A phenylalanine flanked by polar residues sits in the N-terminal loop of the target, an XRE family transcriptional regulator from Enterobacterales. The binder is a helical minibinder of 92 residues.

Target sequence: MEDFNFHAFWNGLNKEDRVAFADKAGVTVGYIRTHLSYARRQPGLKTIRRLHQACTEHGAAVTMEELIRFFE

Starting binder: MAEELARRLRELAREAITSPEKRRVFRRTKRRIVRALESGRREGIEDALRKLKVIFASYGPEKGRRAAEIAEEVEGNPAKRRRLRELLRRMQ

Here is the predicted structure of the unmutated complex.
């Protein structure tokens, strides 16, 4: 089973999309860039839910389970 | 030649899009890609092809490379871009 790579997804977005993504997720671009994309901190469930919504709006076919697993 | 493109794209999607939830998201995303390709604008085409590459790269570097090859082949070729648009429109 292939895991979702949030780091690759995030780094593939252009600058405008990164700003919109962060806004949808309720966090800053810097926080995603330096912490979340490297899975250095496990966000709370509310934030993970928002990250999932932002991912799907920006074209990632990821499930909540796969996204949670990225942060484990 | 154009049918080879269709085969490669369908195989890539089958391997990456493995659940009904993923299918729903992919369907929405491909509609956005189709609209961008229909615009004919360089910026829209570049954005559409970037989105295609990013989606598949998120499920592995090999899938990302295959998507990038497709994107590169169609970027400078209007006939192949029309074929990609038609394929995406028809895919479940």
């Amino acid at each position: 089973m292939e895991d979702f790579n949030f780091h690759a997804f995030w780094n593939g977005l252009n600058k405008e999309d990164r700003v919109a993504f962060a806004d949808k997720a309720g966090v800053t671009v810097g926080y995603i860039r330096t912490h979340l994309s490297y899975a250095r901190r496990q966000p709370g469930l509310k934030t993970i839910r928002r990250l999932h919504q932002a991912c799907t709006e920006h074209g990632a076919a990821v499930t909540m389970e796969e996204l949670i697993r990225f942060f484990e | 030649m154009a049918e080879e493109l269709a085969r490669r794209l369908r195989e890539l999607a089958r391997e990456a899009i493995t659940s009904p939830e993923k299918r729903r998201v992919f369907r929405r995303t491909k509609r956005r890609i189709v609209r961008a390709l229909e615009s004919g604008r360089r910026e829209g085409i570049e954005d559409a092809l970037r989105k295609l590459k990013v989606i598949f790269a998120s499920y592995g570097p090999e899938k990302g490379r295959r998507a990038a090859e497709i994107a590169e082949e169609v970027e400078g070729n209007p006939a192949k871009r029309r074929r990609l648009r038609e394929l995406l429109r028809r895919m479940q």

All structures and outcomes are computed rather than measured, with each effect resting on a score for the predicted interface. Each trial mutates the incumbent, the best design so far. The first incumbent is the starting binder, which has no reliable placement on the target.

## Trial 1: R32Q/Y59E

These mutations replace binder R32 in helix 2 and Y59 in helix 3, neither of which has assignable contacts yet. The variant is inferior by the score and is dropped. It also lacks a reliable placement, so contacts cannot explain the difference.

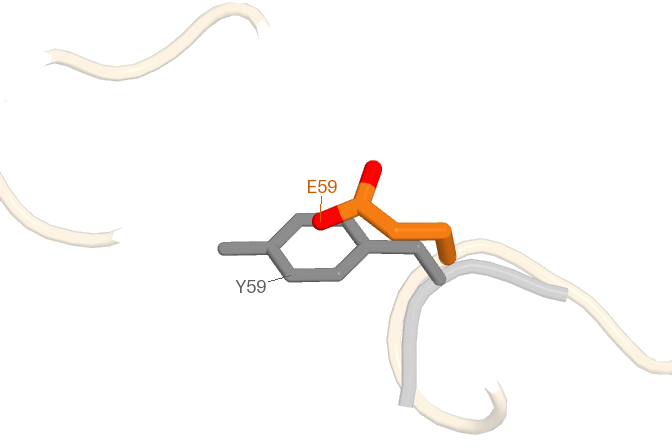
Y59E, with the old binder laid onto the new pose, shows the old side chain in gray and the new in orange; target residues, blue in close-ups, are too distant to draw. Throughout, dashed lines are the polar contacts of just the one model drawn; the text goes by what most predictions agree on, which may be fewer bonds.

## Trial 2: V25I/V54A

Binder V25 in helix 2 grows and V54 in helix 3 shrinks; neither valine has defined partners. By the score, the pair is superior and becomes the incumbent. The binder now settles into place, with I25 against target T56 and A61, and A54 against target F9 and G12. Isoleucine may fill a gap while alanine lets the helices approach, but neither mutation is tested alone.

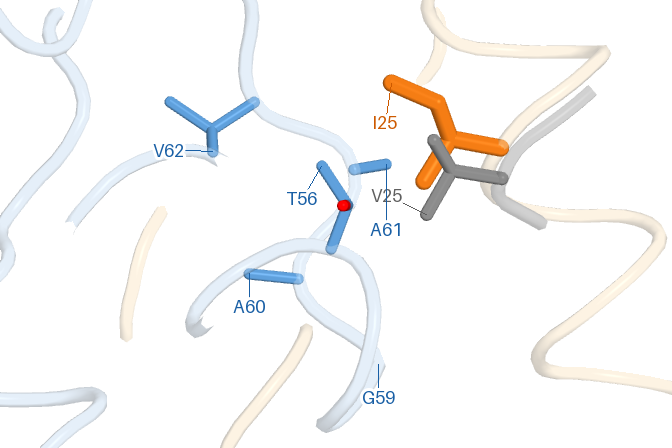
V25I with target T56, G59, A60, A61 and V62.

## Trial 3: F26L/G60K

Binder F26 in helix 2 grazes target A61, and binder G60, in a loop, grazes target E2. The double mutant is far inferior by the score and loses its defined pose. The loop may need glycine's flexibility, or the phenyl ring may support the binder's fold.

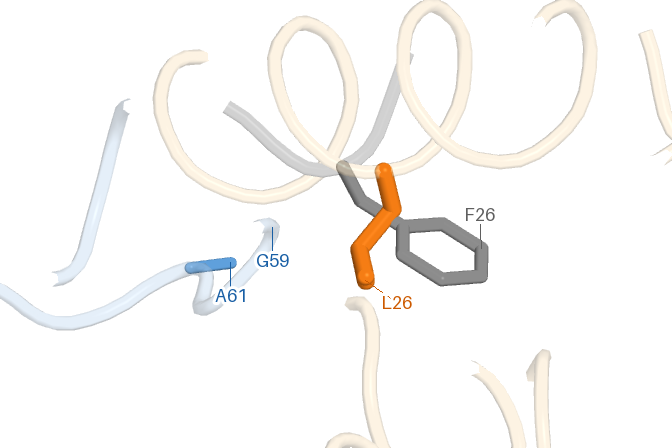
F26L with target G59 and A61.

## Trial 4: K51Y

Tyrosine replaces binder K51, whose amine forms a salt bridge from helix 3 to target D17. The score rates this far inferior. The binder can no longer be placed reliably, plausibly because a neutral ring cannot replace the charge pairing.

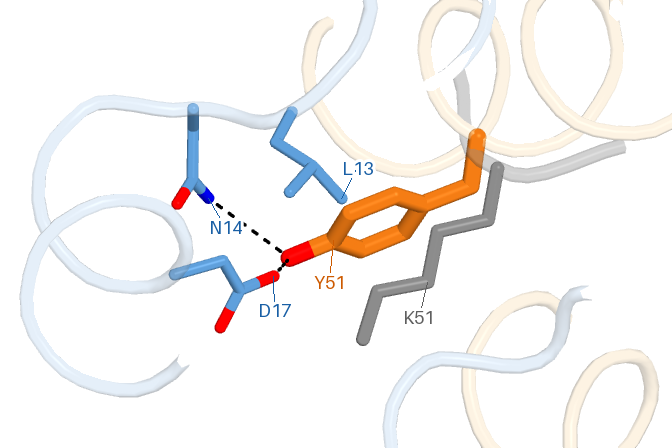
K51Y beside target L13, N14 and D17.

## Trial 5: E21I/F26Y

Both mutations fall in binder helix 2, where E21 rests on target T63 and F26 brushes target A61. The result is far inferior by the score, with an uncertain pose. A second setback involving F26 hints that it matters, though neither trial isolates it.

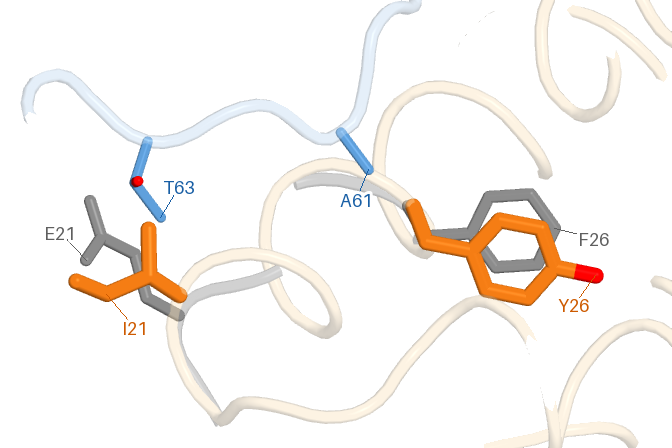
E21I/F26Y, laid onto the earlier design's pose, with target A61 and T63.

## Trial 6: R28S/R50H

Two binder arginines change: R28 in helix 2, which just reaches target T56, and R50 in helix 3, which lies against target N14. This variant is inferior by the score. No dependable pose remains, perhaps because shorter side chains lose reach or because the acidic target favors positive charge.

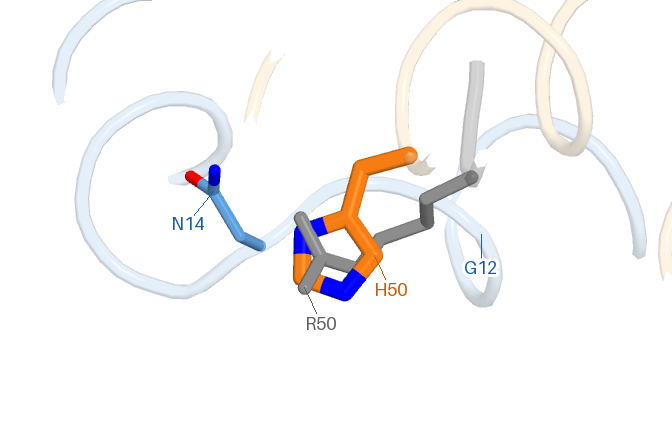
R50H with target G12 and N14.

## Trial 7: A57M

Binder A57 in helix 3, in light contact with target A8, becomes methionine. The mutation proves inferior by the score and leaves the docking unresolved. There may be too little room here for a long side chain.

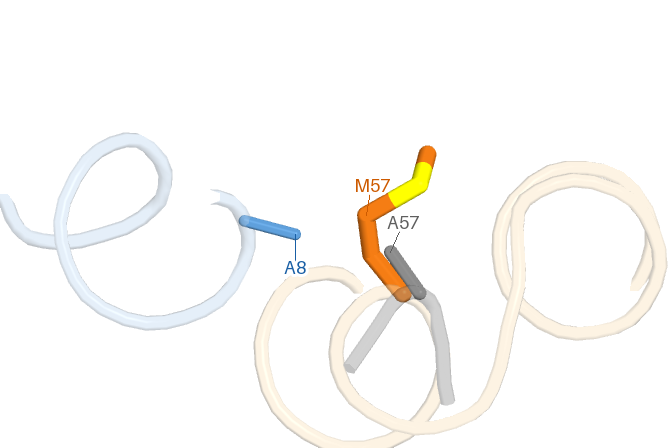
A57M next to target A8.

## Trial 8: D47F

Phenylalanine replaces binder D47 in helix 3, which sits near the like charge of target D17. By the score it is inferior, and the placement becomes unreliable. Any relief of repulsion is probably outweighed by putting a bulky hydrophobe beside a polar patch.

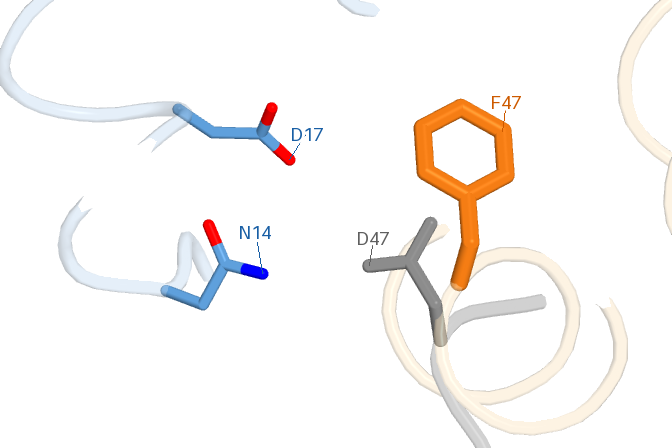
D47F with target N14 and D17.

## Trial 9: Y59F

This mutation removes the hydroxyl of binder Y59, which leans on target F4 and hydrogen-bonds to the backbone of target A61. The variant is far inferior by the score and has no settled pose. Since the ring is retained, the lost hydrogen bond is the likely cause.

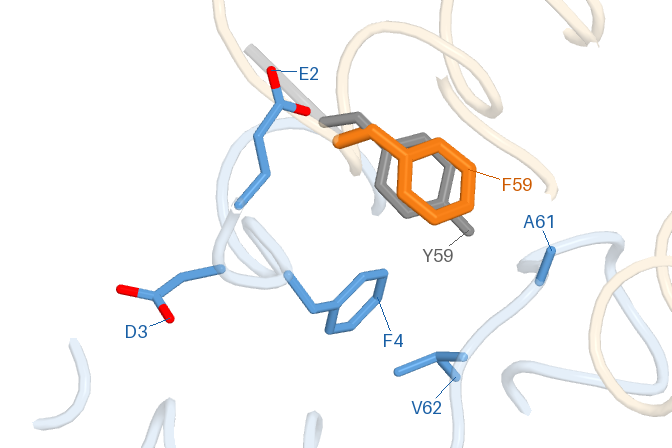
Y59F among target E2, D3, F4, A61 and V62.

## Trial 10: A54S/A57I

Two alanines of binder helix 3 change: A54, nestled against target F9 and G12, and A57, which skims target A8. Together the mutations are inferior by the score, and the pose is undefined. Serine may be too polar beside F9, or isoleucine too bulky, as suspected for methionine at 57.

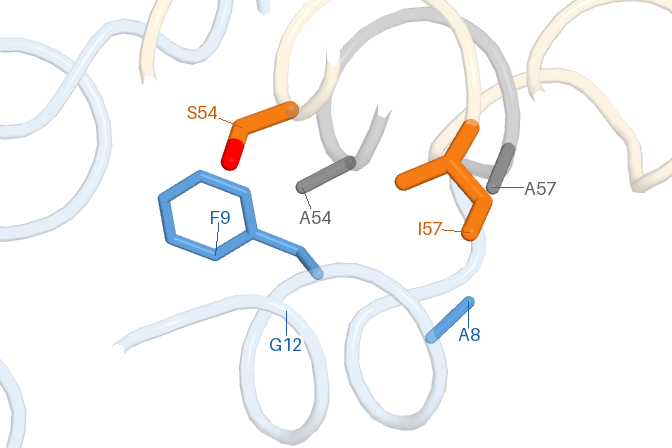
A54S/A57I with target A8, F9 and G12.

## Trial 11: E21N/Y59H

Asparagine replaces binder E21, which contacts target T63, and histidine replaces binder Y59, which links target F4 and the A61 backbone. The score marks the pair inferior. No clear arrangement emerges; histidine may be too short to make the same link, although E21N could contribute.

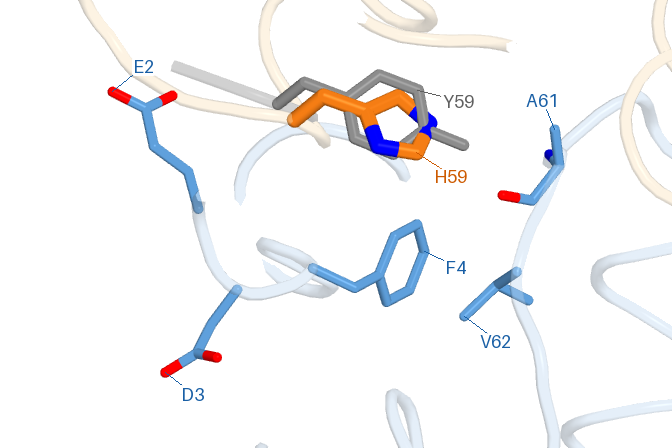
Y59H among target E2, D3, F4, A61 and V62.

## Trial 12: R28E/Y59F

Binder R28, at the edge of target T56, reverses its charge, while Y59 again loses the hydroxyl that bonds to target A61. The combination is inferior by the score, so V25I/V54A remains the incumbent. The missing hydroxyl probably hurts, but with the pose uncertain, the milder setback relative to Y59F alone is unexplained.

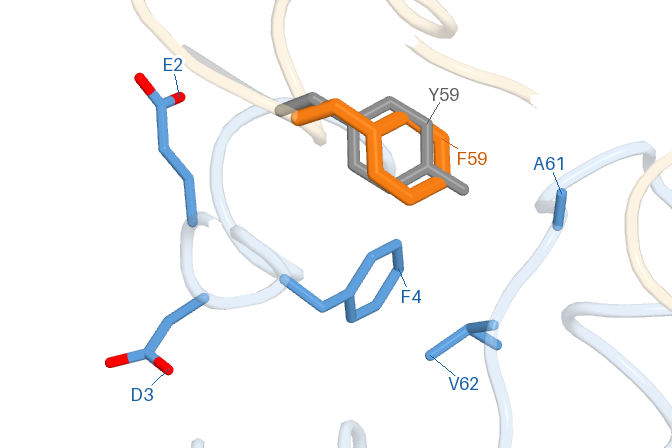
Y59F with target E2, D3, F4, A61 and V62.

## Trial 13: E11A

Alanine replaces binder E11 in helix 1, which has no lasting contact with the target. This is superior by the score and is carried forward. A11 likewise finds no steady partner, though binder Y59 gains packing against target D3. The effect is presumably indirect, perhaps through helix stability or reduced negative charge.

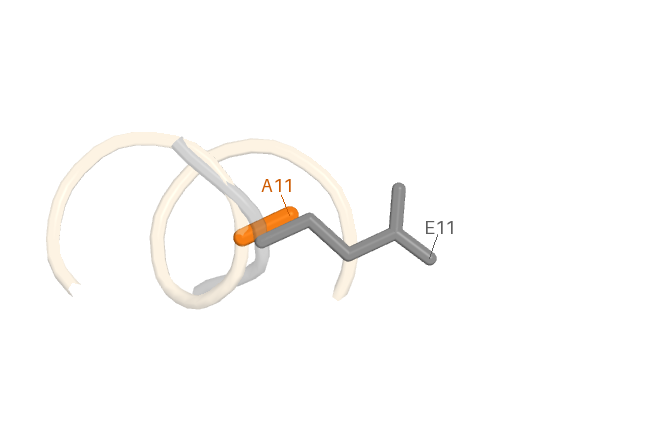
E11A, with no target residue near enough to draw.

## Trial 14: Y59R

Binder Y59 becomes arginine. In the incumbent, the tyrosine lies against target D3 and F4 and hydrogen-bonds to target E66 and the A61 backbone. By the score, arginine is superior and joins the incumbent.

R59 keeps the F4 packing and the A61 bond, and forms a salt bridge with E66. Elsewhere, binder D47 gains a hydrogen bond to target N14 and is no longer close to target D17. Binder R50 gains packing on target G12, while binder K22 loses its packing on E66. Arginine probably succeeds by combining reach, hydrogen-bond donation and positive charge, whereas phenylalanine and glutamate lack a donor and histidine is shorter.

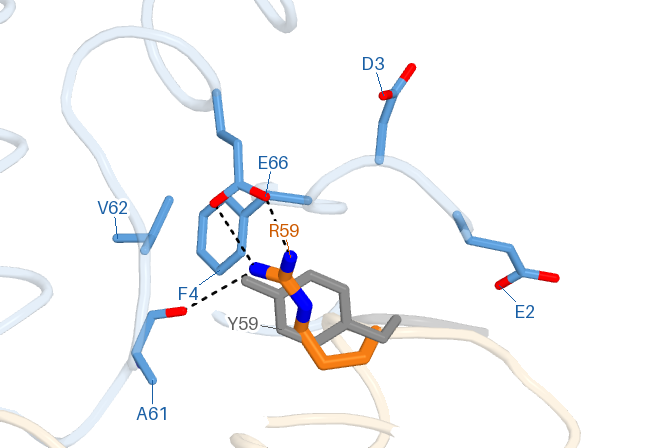
Y59R among target E2, D3, F4, A61, V62 and E66.

## Trial 15: R32F

Phenylalanine takes the place of binder R32, which hydrogen-bonds from helix 2 to the backbone of target E57. The change is inferior by the score. F32 makes no persistent target contact, suggesting that the polar bond is what makes this position useful.

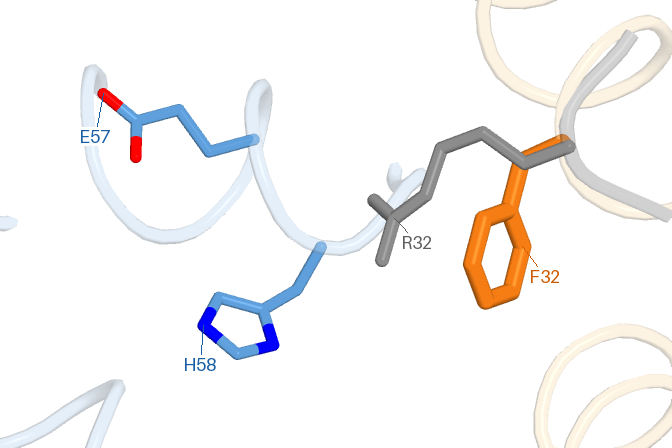
R32F with target E57 and H58.

## Trial 16: S58M

Binder S58 in helix 3 becomes methionine. The serine tucks against target F4 and F9, and its backbone hydrogen-bonds to that of target N5. The variant is far inferior by the score and has no reliable pose. The larger side chain probably pushes the two backbones apart.

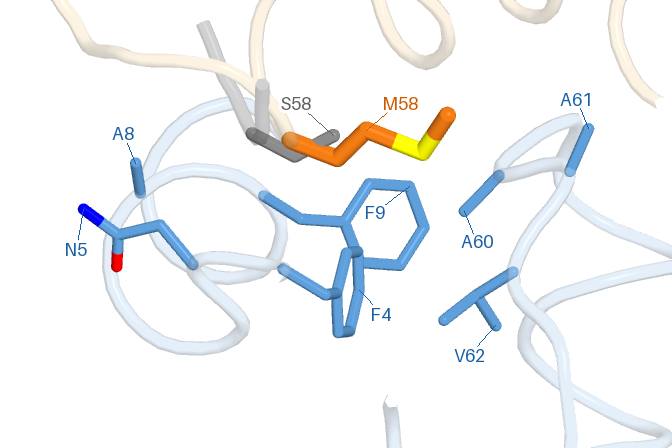
S58M among target F4, N5, A8, F9, A60, A61 and V62.

## Trial 17: D47N

Binder D47, now hydrogen-bonded to target N14, is exchanged for its neutral amide. The score finds this superior, and the mutation is kept. N47 makes the same bond, so contacts alone do not explain the gain. It may ease longer-range repulsion from target D17 while preserving the polarity that phenylalanine lacks.

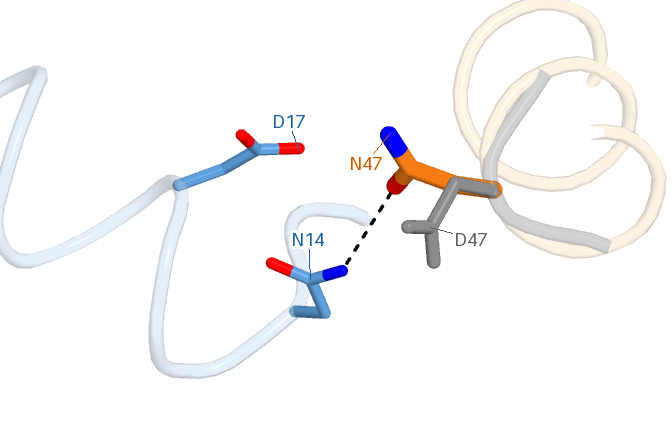
D47N with target N14 and D17.

## Trial 18: E62R

This mutation reverses the charge of binder E62 in helix 4, which has no regular target partner. It is inferior by the score and is dropped. R62 finds no partner either, so contacts offer no explanation, but added positive charge evidently does not help everywhere.

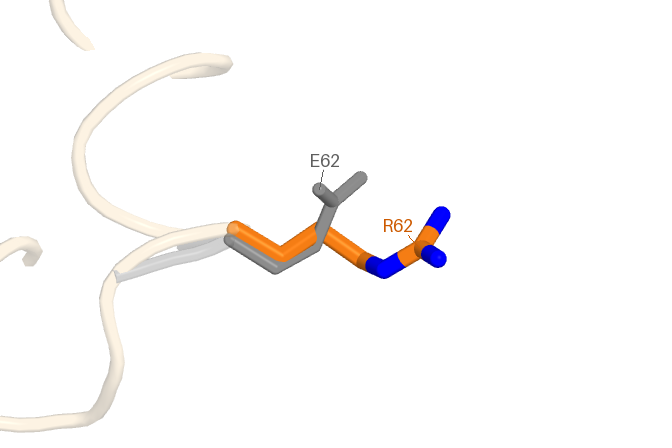
E62R, with no target residue close enough to show.

## The final design

The best design carries E11A/V25I/D47N/V54A/Y59R. It is far superior to the starting binder by the score, and its interface is predicted with confidence.

Final sequence: MAEELARRLRALAREAITSPEKRRIFRRTKRRIVRALESGRREGIENALRKLKAIFASRGPEKGRRAAEIAEEVEGNPAKRRRLRELLRRMQ

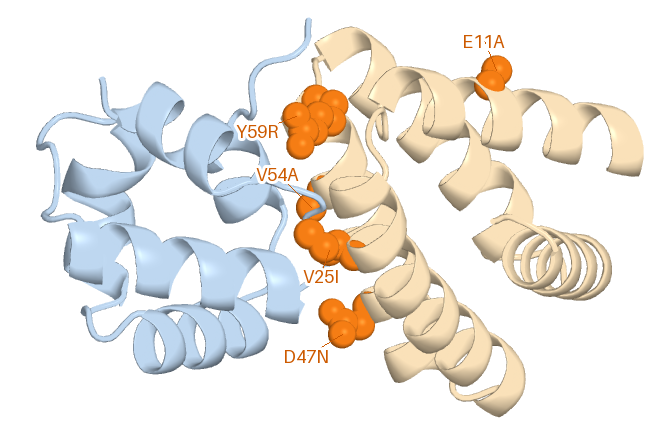
The whole final complex, with the target pale blue, the binder pale orange and the side chains that differ from the start as orange spheres.

## What this target wants

The predictions favor an interface carried by binder helices 2 and 3. Helix 3 brings small side chains, A54, A57 and S58, to the target surface formed by F4, A8, F9 and G12. Binder position 59 does best with a long hydrogen-bond donor: the final arginine lies against target F4, bonds to the backbones of E2 and A61, and pairs with E66. Toward the other end of the helix, polar partners are preferred, with binder N47 and R50 meeting target N14 and binder K51 pairing with target D17.

On helix 2, the modelled interface sets hydrophobic I25 against target T56 and A61. Binder T29 and R32 hydrogen-bond to the target backbone at G59 and E57, respectively. Binder E21 and K22 rest on target T63, and K22 also forms a salt bridge with target E66. Away from the interface, alanine is preferred to glutamate at binder position 11.

The predictions disfavor bulk at binder positions 57 and 58, aromatic replacements at 32, 47 and 51, arginine at 62, and a side chain at 59 that cannot donate a hydrogen bond. They also favor leaving binder F26 and G60 alone, although that evidence comes only from paired mutations.